Designing a minibinder against a Bifidobacterium haloacid dehalogenase

The target is a haloacid dehalogenase from Bifidobacterium, possibly one domain of the full protein.

Target sequence: MGANSGKAAIFDLDGTLLDSMGVWDQVDIDFLGRRGIEVPDDYMSTVSSMQFRQIAEYTIKRFDLDDTPEDLMNEWTEMATHAYATIVEAKPHALQYLAYLRQSGAKLAVATTLLPSMRVAAMRHTGLDEYFDVVCSVDEVGDTGKEEPDVYLKAAQLLNVEPKNCTVFEDILVGIRSAKSVGMHAWAMHDDSSDLDWQTICDEADGIMFDFSDAPVRL

Its site combines helices and loops, with aromatic and aliphatic side chains lying among many acidic ones. The binder is a 64-residue miniprotein with two helices.

Starting binder: RKLTEKQKRRILYRQFRRFNFYVYLMLEELRGDGGIGDEEYRRITDRAYASFDAYMRRLERKRE

Backbone model:
């Protein structure tokens, strides 16, 4: 039976299945707030070219903190990990759509830049962990690892589905472009963190959605 | 769709902060497991930030 037999759906986590793009805003507010400090207007622009340790060193100097850089990095890591494990929620109707796709005969994969330890916790917390035949993390660093379609091709390979029968769900333009570059279909989930690209995403994606109730019935 | 400069900075910062964190965690796992030395660490780091800088500059230009 299955309307989607022989098809695969490959999902990003951050900004697509997970409402997670605001985690670091909240970490900054909470970290400085614990110390009686309001995040200054210029903090974001000042640190936007610094590596993680450099941000810690700058923050200590800027606010005259008693901490070491390692103290900050460890505390930030704990706060972000905790947020993914306990606070971040799935986007609206995500679980219902995944249940539908499985019943319709589709094979399901995750393709994510989220590190394995955080991914496992987030998927367990949200209930996403029960739906997927394959979970792939990008071996390269960060979201820019999706400029190459390798993670999508790996997911398709592990599902044993040809790229032309795969649909990728993503919130960022580079992911949309990479998926389409190898013959996959690509649907875009709107996330405020992609608003700089949103018009281009709309022009280039095979479809768009604002929550999973807008998602395609046939892949 | 017209974004204010503050909205643009917040979008770029969210992307940057998350990227920065994932780079840090991945590289620390590689060093901590008796994996890579300082030279390889620097090479991987330089490549990652160069790729990300290119991505961020493209994202900024798209608004304009």
């Amino acid at each position: 039976m299955g309307a989607n037999s022989g098809k695969a759906a490959i999902f990003d986590l951050d900004g697509t299945l997970l409402d997670s793009m605001g985690v670091w805003d909240q970490v900054d507010i909470d970290f400085l707030g614990r110390r009686g400090i309001e995040v200054p207007d210029d903090y974001m622009s000042t640190v936007s070219s610094m590596q993680f340790r450099q941000i810690a060193e700058y923050t200590i100097k800027r606010f005259d903190l008693d901490d070491t850089p390692e103290d900050l990095m460890n505390e930030w890591t704990e706060m972000a990990t905790h947020a993914y494990a306990t606070i971040v929620e799935a986007k609206p109707h995500a679980l219902q759509y995944l249940a539908y796709l499985r019943q319709s005969g589709a094979k399901l994969a995750v393709a994510t830049t989220l590190l394995p330890s955080m991914r496992v916790a987030a998927m367990r917390h949200t209930g996403l962990d029960e739906y997927f035949d394959v979970v792939c993390s990008v071996d390269e660093v960060g979201d820019t690892g999706k400029e190459e379609p390798d993670v999508y091709l790996k997911a398709a390979q592990l599902l044993n589905v040809e790229p032309k029968n795969c649909t990728v769900f993503e919130d960022i333009l580079v992911g949309i472009r990479s998926a389409k570059s190898v013959g996959m279909h690509a649907w875009a989930m709107h996330d405020d963190s992609s608003d700089l690209d949103w018009q281009t995403i709309c022009d280039e994606a095979d479809g768009i959605m604002f929550d999973f109730s807008d998602a395609p019935v046939r892949l | 769709r017209k974004l204010t400069e503050k909205q643009k900075r917040r979008i770029l910062y969210r992307q940057f902060r998350r990227f920065n964190f994932y780079v840090y965690l991945m590289l620390e796992e590689l060093r901590g497991d008796g994996g890579i030395g300082d030279e390889e660490y620097r090479r991987i780091t330089d490549r990652a930030y160069a790729s990300f800088d290119a991505y961020m500059r493209r994202l900024e230009r798209k608004r304009e």

Every structure and binding effect here is a computational prediction, with no experimental measurement behind it. Each candidate mutates the best binder so far, called the parent, and is compared with it.

We begin with Y49H, in the binder's second helix, where the tyrosine rests against target Q51. The mutation is computed to be unfavorable. Histidine keeps that contact and adds a hydrogen bond, but binder K62 loses one to target T200. The larger ring may suit this spot better, though the contacts do not settle it.

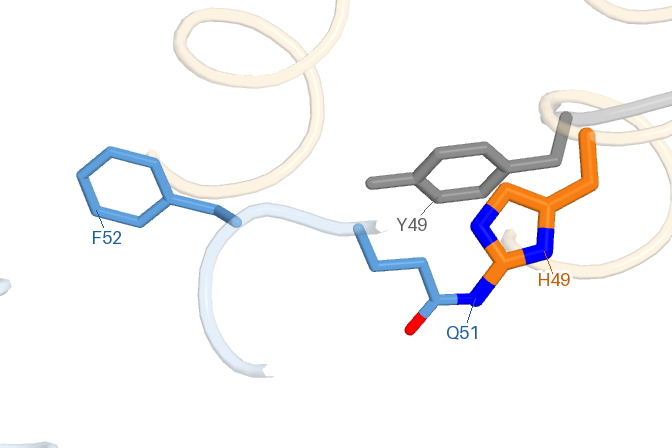
Y49H beside target Q51 and F52, with the old side chain gray, the new one orange and target residues blue. Throughout, dashed lines are the polar contacts of just the one model drawn; the text counts only contacts that most of the models share.

T45R, in the same helix, replaces a threonine that only grazes target Q51. This is computed to be favorable, and it becomes the parent. The arginine finds no lasting partner, so contacts do not explain the gain. Better helix formation or attraction to an acidic target might contribute.

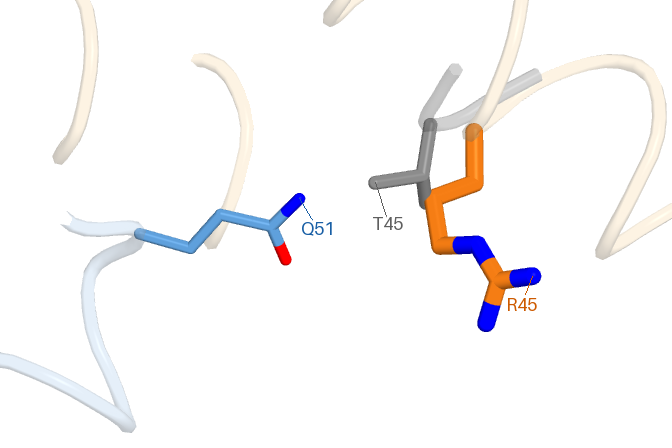
T45R near target Q51.

R17V changes a first-helix arginine that lies against target W24, I55 and W76 and forms a salt bridge with D28. The computed effect is strongly unfavorable, and no reliable binding pose emerges. Valine probably lacks both the reach to cover that hydrophobic surface and the charge to pair with the aspartate.

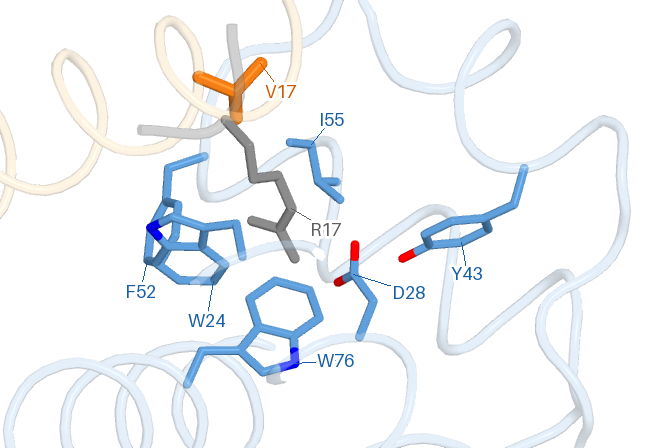
R17V laid onto the parent's pose, with target W24, D28, I55 and W76.

I11R/R18Q alters two first-helix residues. Binder I11 touches target S193, D195 and L196, while R18 touches M21 and pairs with D14. Together they are computed to be highly unfavorable, leaving the binder's placement uncertain. Either a lost hydrophobic contact or a lost salt bridge could be responsible.

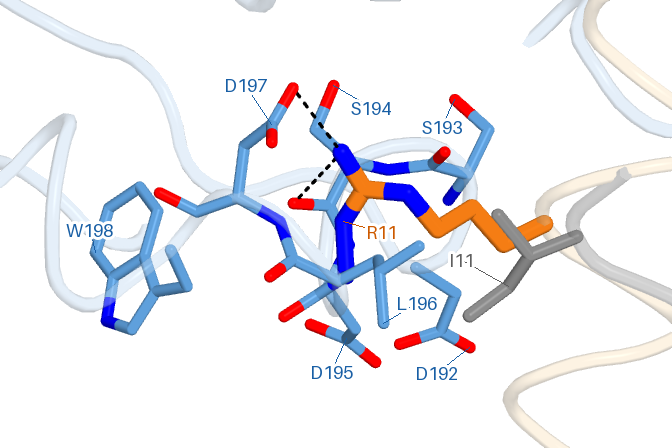
I11R beside target S193, D195 and L196.

In R9P/Y22E, also on the first helix, R9 has no stable partner, whereas Y22 hydrogen-bonds to target D14 and Y84 and meets T113 and L114. The pair is computed to be very unfavorable, with no dependable pose. Proline may disrupt the helix, and glutamate would bring negative charge close to target D14.

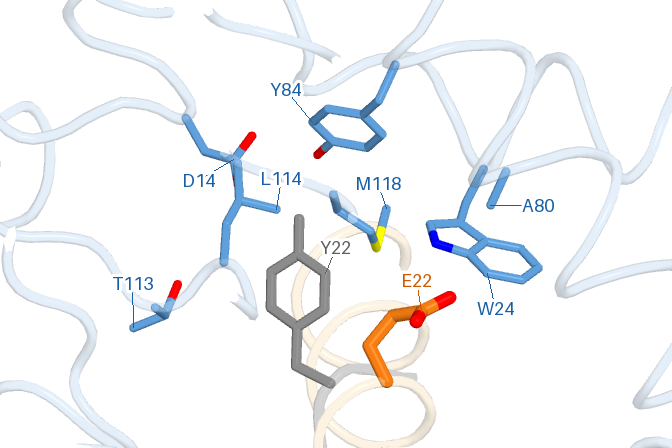
Y22E superimposed on the parent's pose, near target D14, Y84, T113 and L114.

R17F/A48M/L59Y replaces the arginine paired with target D28, plus two second-helix residues: A48, which makes no regular contact, and L59, which brushes target L196 and D197. The result is computed to be strongly unfavorable, and the complex cannot be modelled with confidence. Phenylalanine cannot form the salt bridge, a plausible cause, though the other mutations may contribute.

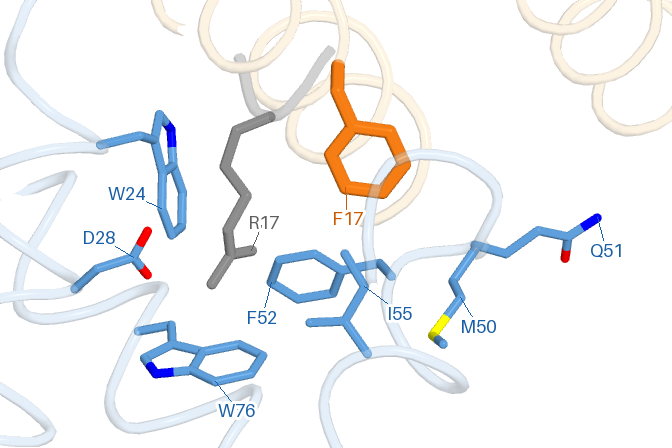
R17F placed on the parent's pose, among target W24, D28, I55 and W76.

L3Y/R17F combines that phenylalanine with a change in the binder's opening loop, where L3 touches target D195. It too is computed to be highly unfavorable and yields no trustworthy pose. R17F is never tested alone, but the pattern suggests that hydrophobic bulk cannot stand in for this arginine.

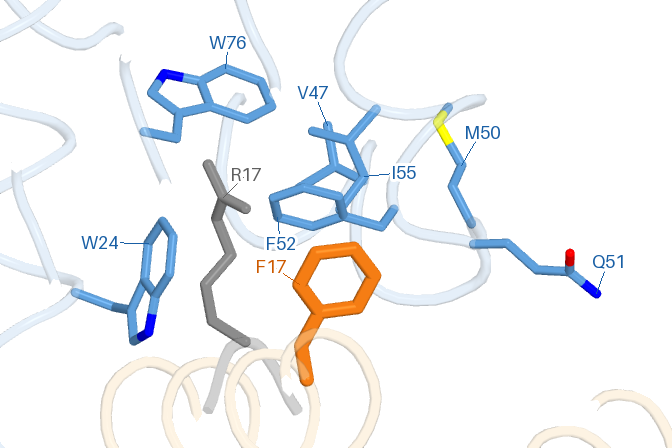
R17F overlaid on the parent's pose, near target W24, F52, I55 and W76.

M26Q/A48R changes a first-helix methionine resting on target L115, along with the uncontacted alanine in the second helix. The combination is computed to be favorable, and both mutations carry forward. Binder Q26 keeps L115 and reaches D139. R48 hydrogen-bonds to the backbone of target G142 and touches D143, which also gains a salt bridge from binder R47. Polar and positive groups seem to suit this acidic stretch, although the credit cannot be divided.

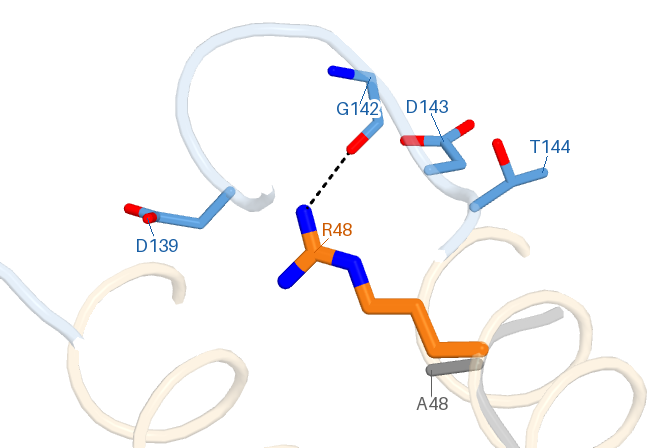
A48R beside target D139, G142, D143 and T144.

Next comes L3N/R14S/R17V. Binder L3 contacts target D195 and L196. R14 lies against M21, pairs with D25 and hydrogen-bonds to S193, and R17 pairs with D28. The set is computed to be very unfavorable, with no credible placement. R17V did comparable damage alone, so this says little about its companions.

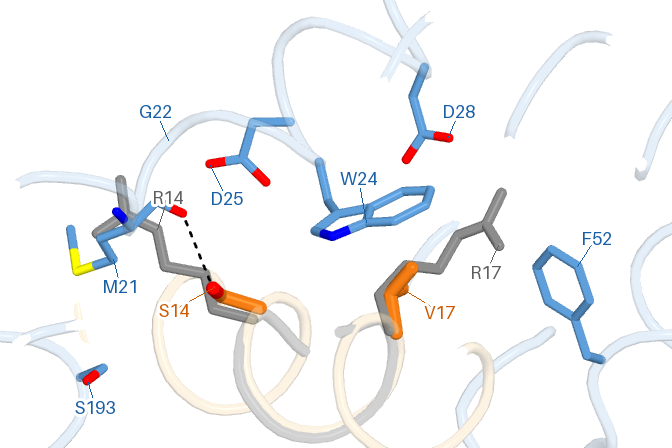
R17V and R14S near target M21, W24, D25 and D28.

Q26N/R58A shortens the glutamine touching target L115 and D139, and removes a second-helix arginine that has no steady partner in this parent. The change is computed to be unfavorable by a wide margin. Asparagine keeps L115 but loses D139, and binder Y13 loses target V47. Reduced reach and positive charge may matter, but these modest changes hardly explain so large an effect.

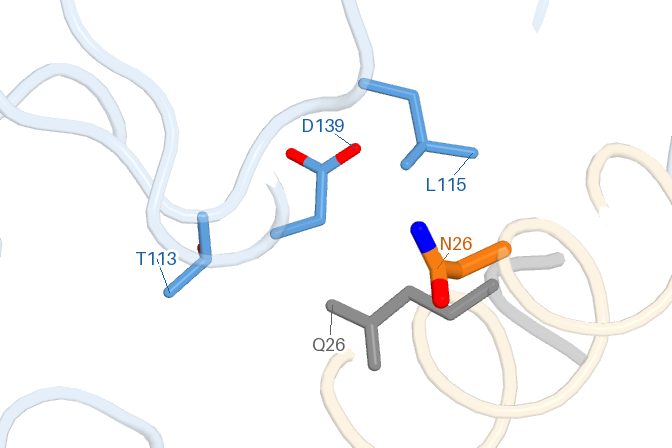
Q26N beside target T113, L115 and D139.

N20A/S51K changes a residue in each helix. Binder N20 hydrogen-bonds to the backbone of target M50 and F52, and S51 to target E147. The computed effect is about neutral, so the parent stays. Alanine gives up the backbone bonds, while lysine forms salt bridges with target E140 and E147. A loss and a gain may be cancelling.

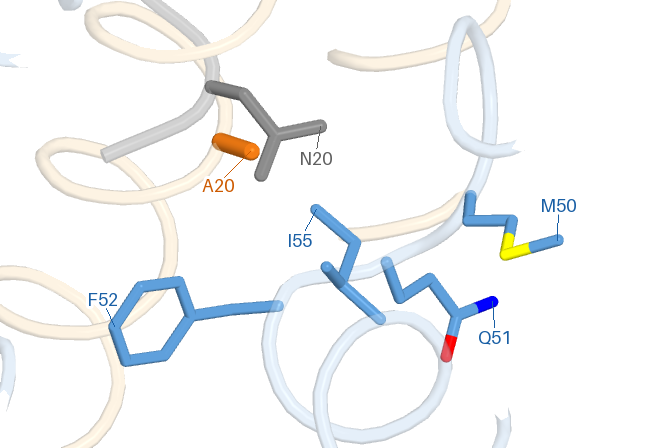
N20A near target M50, Q51, F52 and I55.

In Y24R/E29T/R63P, binder Y24 lies on target F52 and M73, E29 sits near the like-charged D139, and R63, near the chain's end, skims L196. This candidate is computed to be strongly unfavorable. R24 keeps the tyrosine's partners and hydrogen-bonds to target N74, while T29 and P63 make no lasting contact. Losing the aromatic ring or putting proline in a helix may outweigh any relief from repulsion.

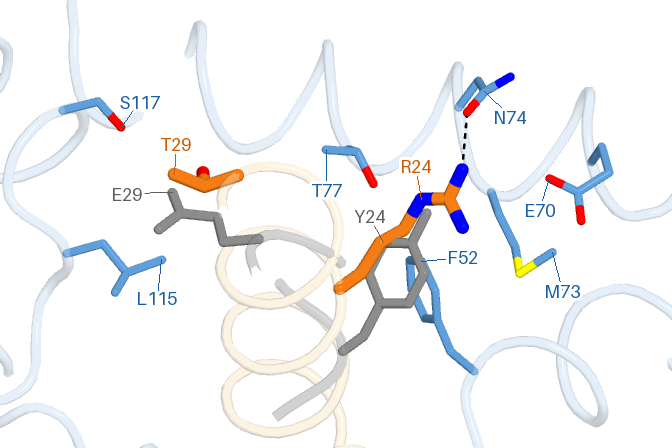
Y24R and E29T with target F52, M73, N74 and L115.

L12R/Y13M/F21M falls within the first helix. Binder L12 touches target L196, and Y13 hydrogen-bonds to D28 while contacting M44 and V47. F21 nestles among target W24, F52, T77, A80 and M118. The trio is computed to be highly unfavorable. R12 scarcely reaches L196, M13 lacks the hydrogen bond, and binder M21 retains only W24. Flexible chains probably fill these spaces less well than the rings did.

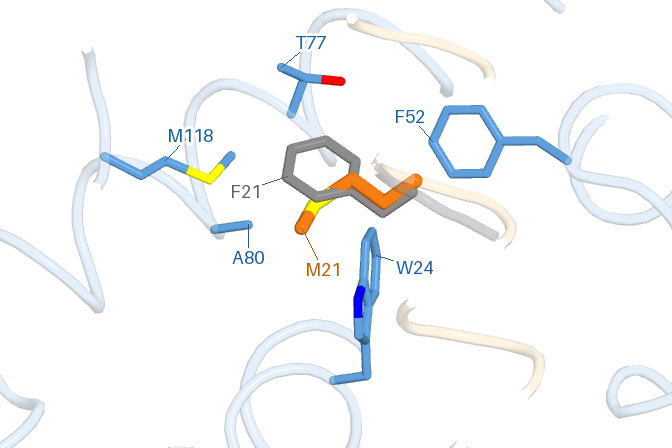
F21M among target W24, F52, T77, A80 and M118.

R14P/F21L/S51Q replaces that same phenylalanine, the arginine paired with target D25, and the serine bonded to target E147. The outcome is computed to be unfavorable, and the pose shifts. Leucine keeps the pocket contacts except A80, while the salt bridge from position 14 and the hydrogen bond from position 51 disappear. Binder R9 now pairs with target D25, perhaps compensating in part.

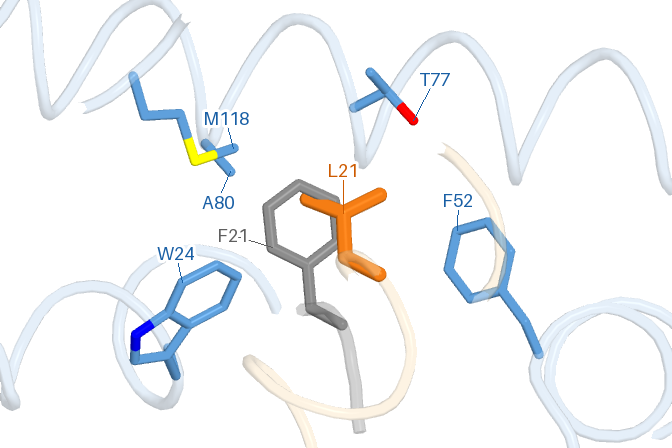
F21L with target W24, F52, T77, A80 and M118.

R18Q by itself removes the arginine that touches target M21 and pairs with D14. It is computed to be essentially neutral and is not kept. Glutamine holds on to M21 and hydrogen-bonds to target Y84, so the salt bridge appears replaceable. That casts suspicion on I11R, alone or in combination, in the earlier double mutant.

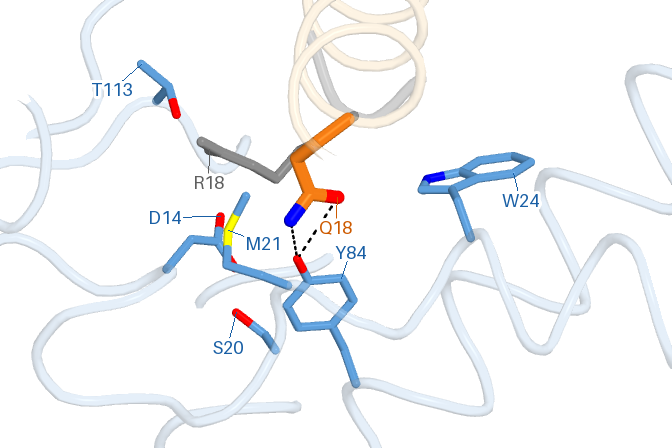
R18Q near target D14, M21 and Y84.

F21L/L59A changes the pocket phenylalanine and the leucine at the fringe of target L196 and D197. This pairing is computed to be unfavorable. L21 touches target W24, T77 and M118 but misses F52 and A80, and A59 has no steady contact. Every replacement of binder F21 accompanies a setback, suggesting that the pocket prefers the ring, though none is tested alone.

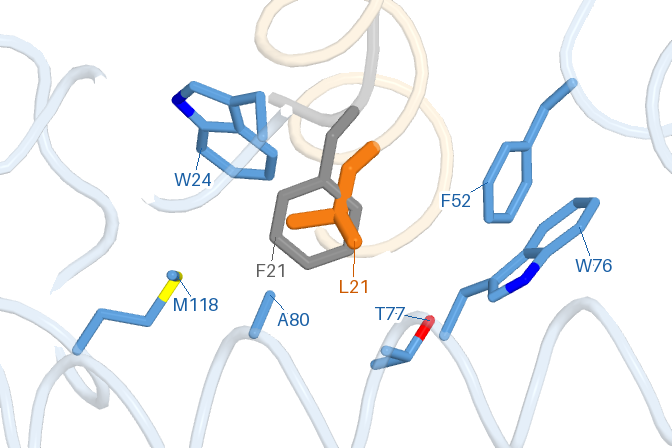
F21L among target W24, F52, T77, A80 and M118.

R9Q/D53F/E60A changes one first-helix and two second-helix residues, none with a stable target contact. The set is computed to be favorable and becomes the parent. Binder F53 settles against target S49, M50 and Q51, while Q9 and A60 remain without partners. Elsewhere, binder F19 gains target G142 and D143, and V23 gains V141, though Q15 loses a hydrogen bond. The added packing and lower negative charge may both help, but no mutation is isolated.

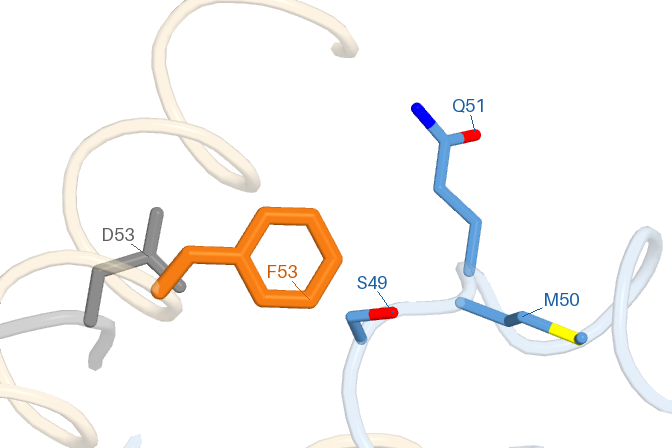
D53F beside target S49, M50 and Q51.

That parent is the best design overall, carrying R9Q/M26Q/T45R/A48R/D53F/E60A. Its predicted binding is far more favorable than the starting binder's, and its interface is modelled with confidence.

Final binder: RKLTEKQKQRILYRQFRRFNFYVYLQLEELRGDGGIGDEEYRRIRDRRYASFFAYMRRLARKRE

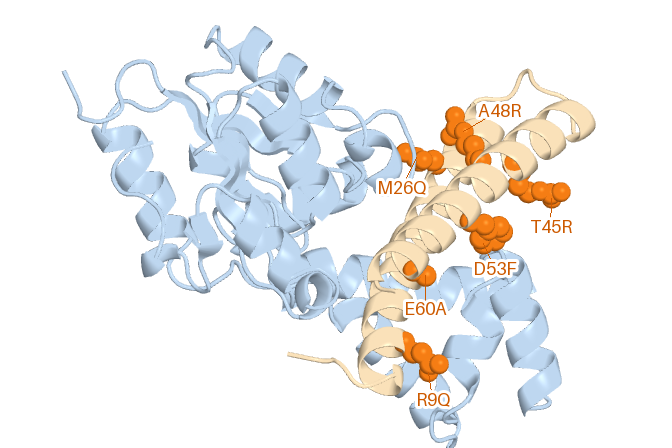
The final complex, with the target pale blue, the binder pale orange and side chains that differ from the start as orange spheres.

The predictions favor a binder whose first helix carries most of the interface. The clearest case is arginine at 17, spanning target W24 and I55 to reach D28. Evidence from combined mutations supports phenylalanine at 21 for the pocket around target W24 and F52, hydrogen-bonding tyrosines at 13 and 22, and an aromatic ring at 24. It also supports hydrophobic residues at 11 and 12 against target L196, and arginine at 14 for target D25. Position 18 accepts arginine or glutamine.

Around this core, the predictions favor glutamine at 26, arginines at 45 and 48, phenylalanine at 53, and tyrosine over histidine at 49. They argue against hydrophobic replacements for R17 and, more tentatively, against shrinking F21, placing prolines in the helices, or putting negative charge beside the target's aspartates.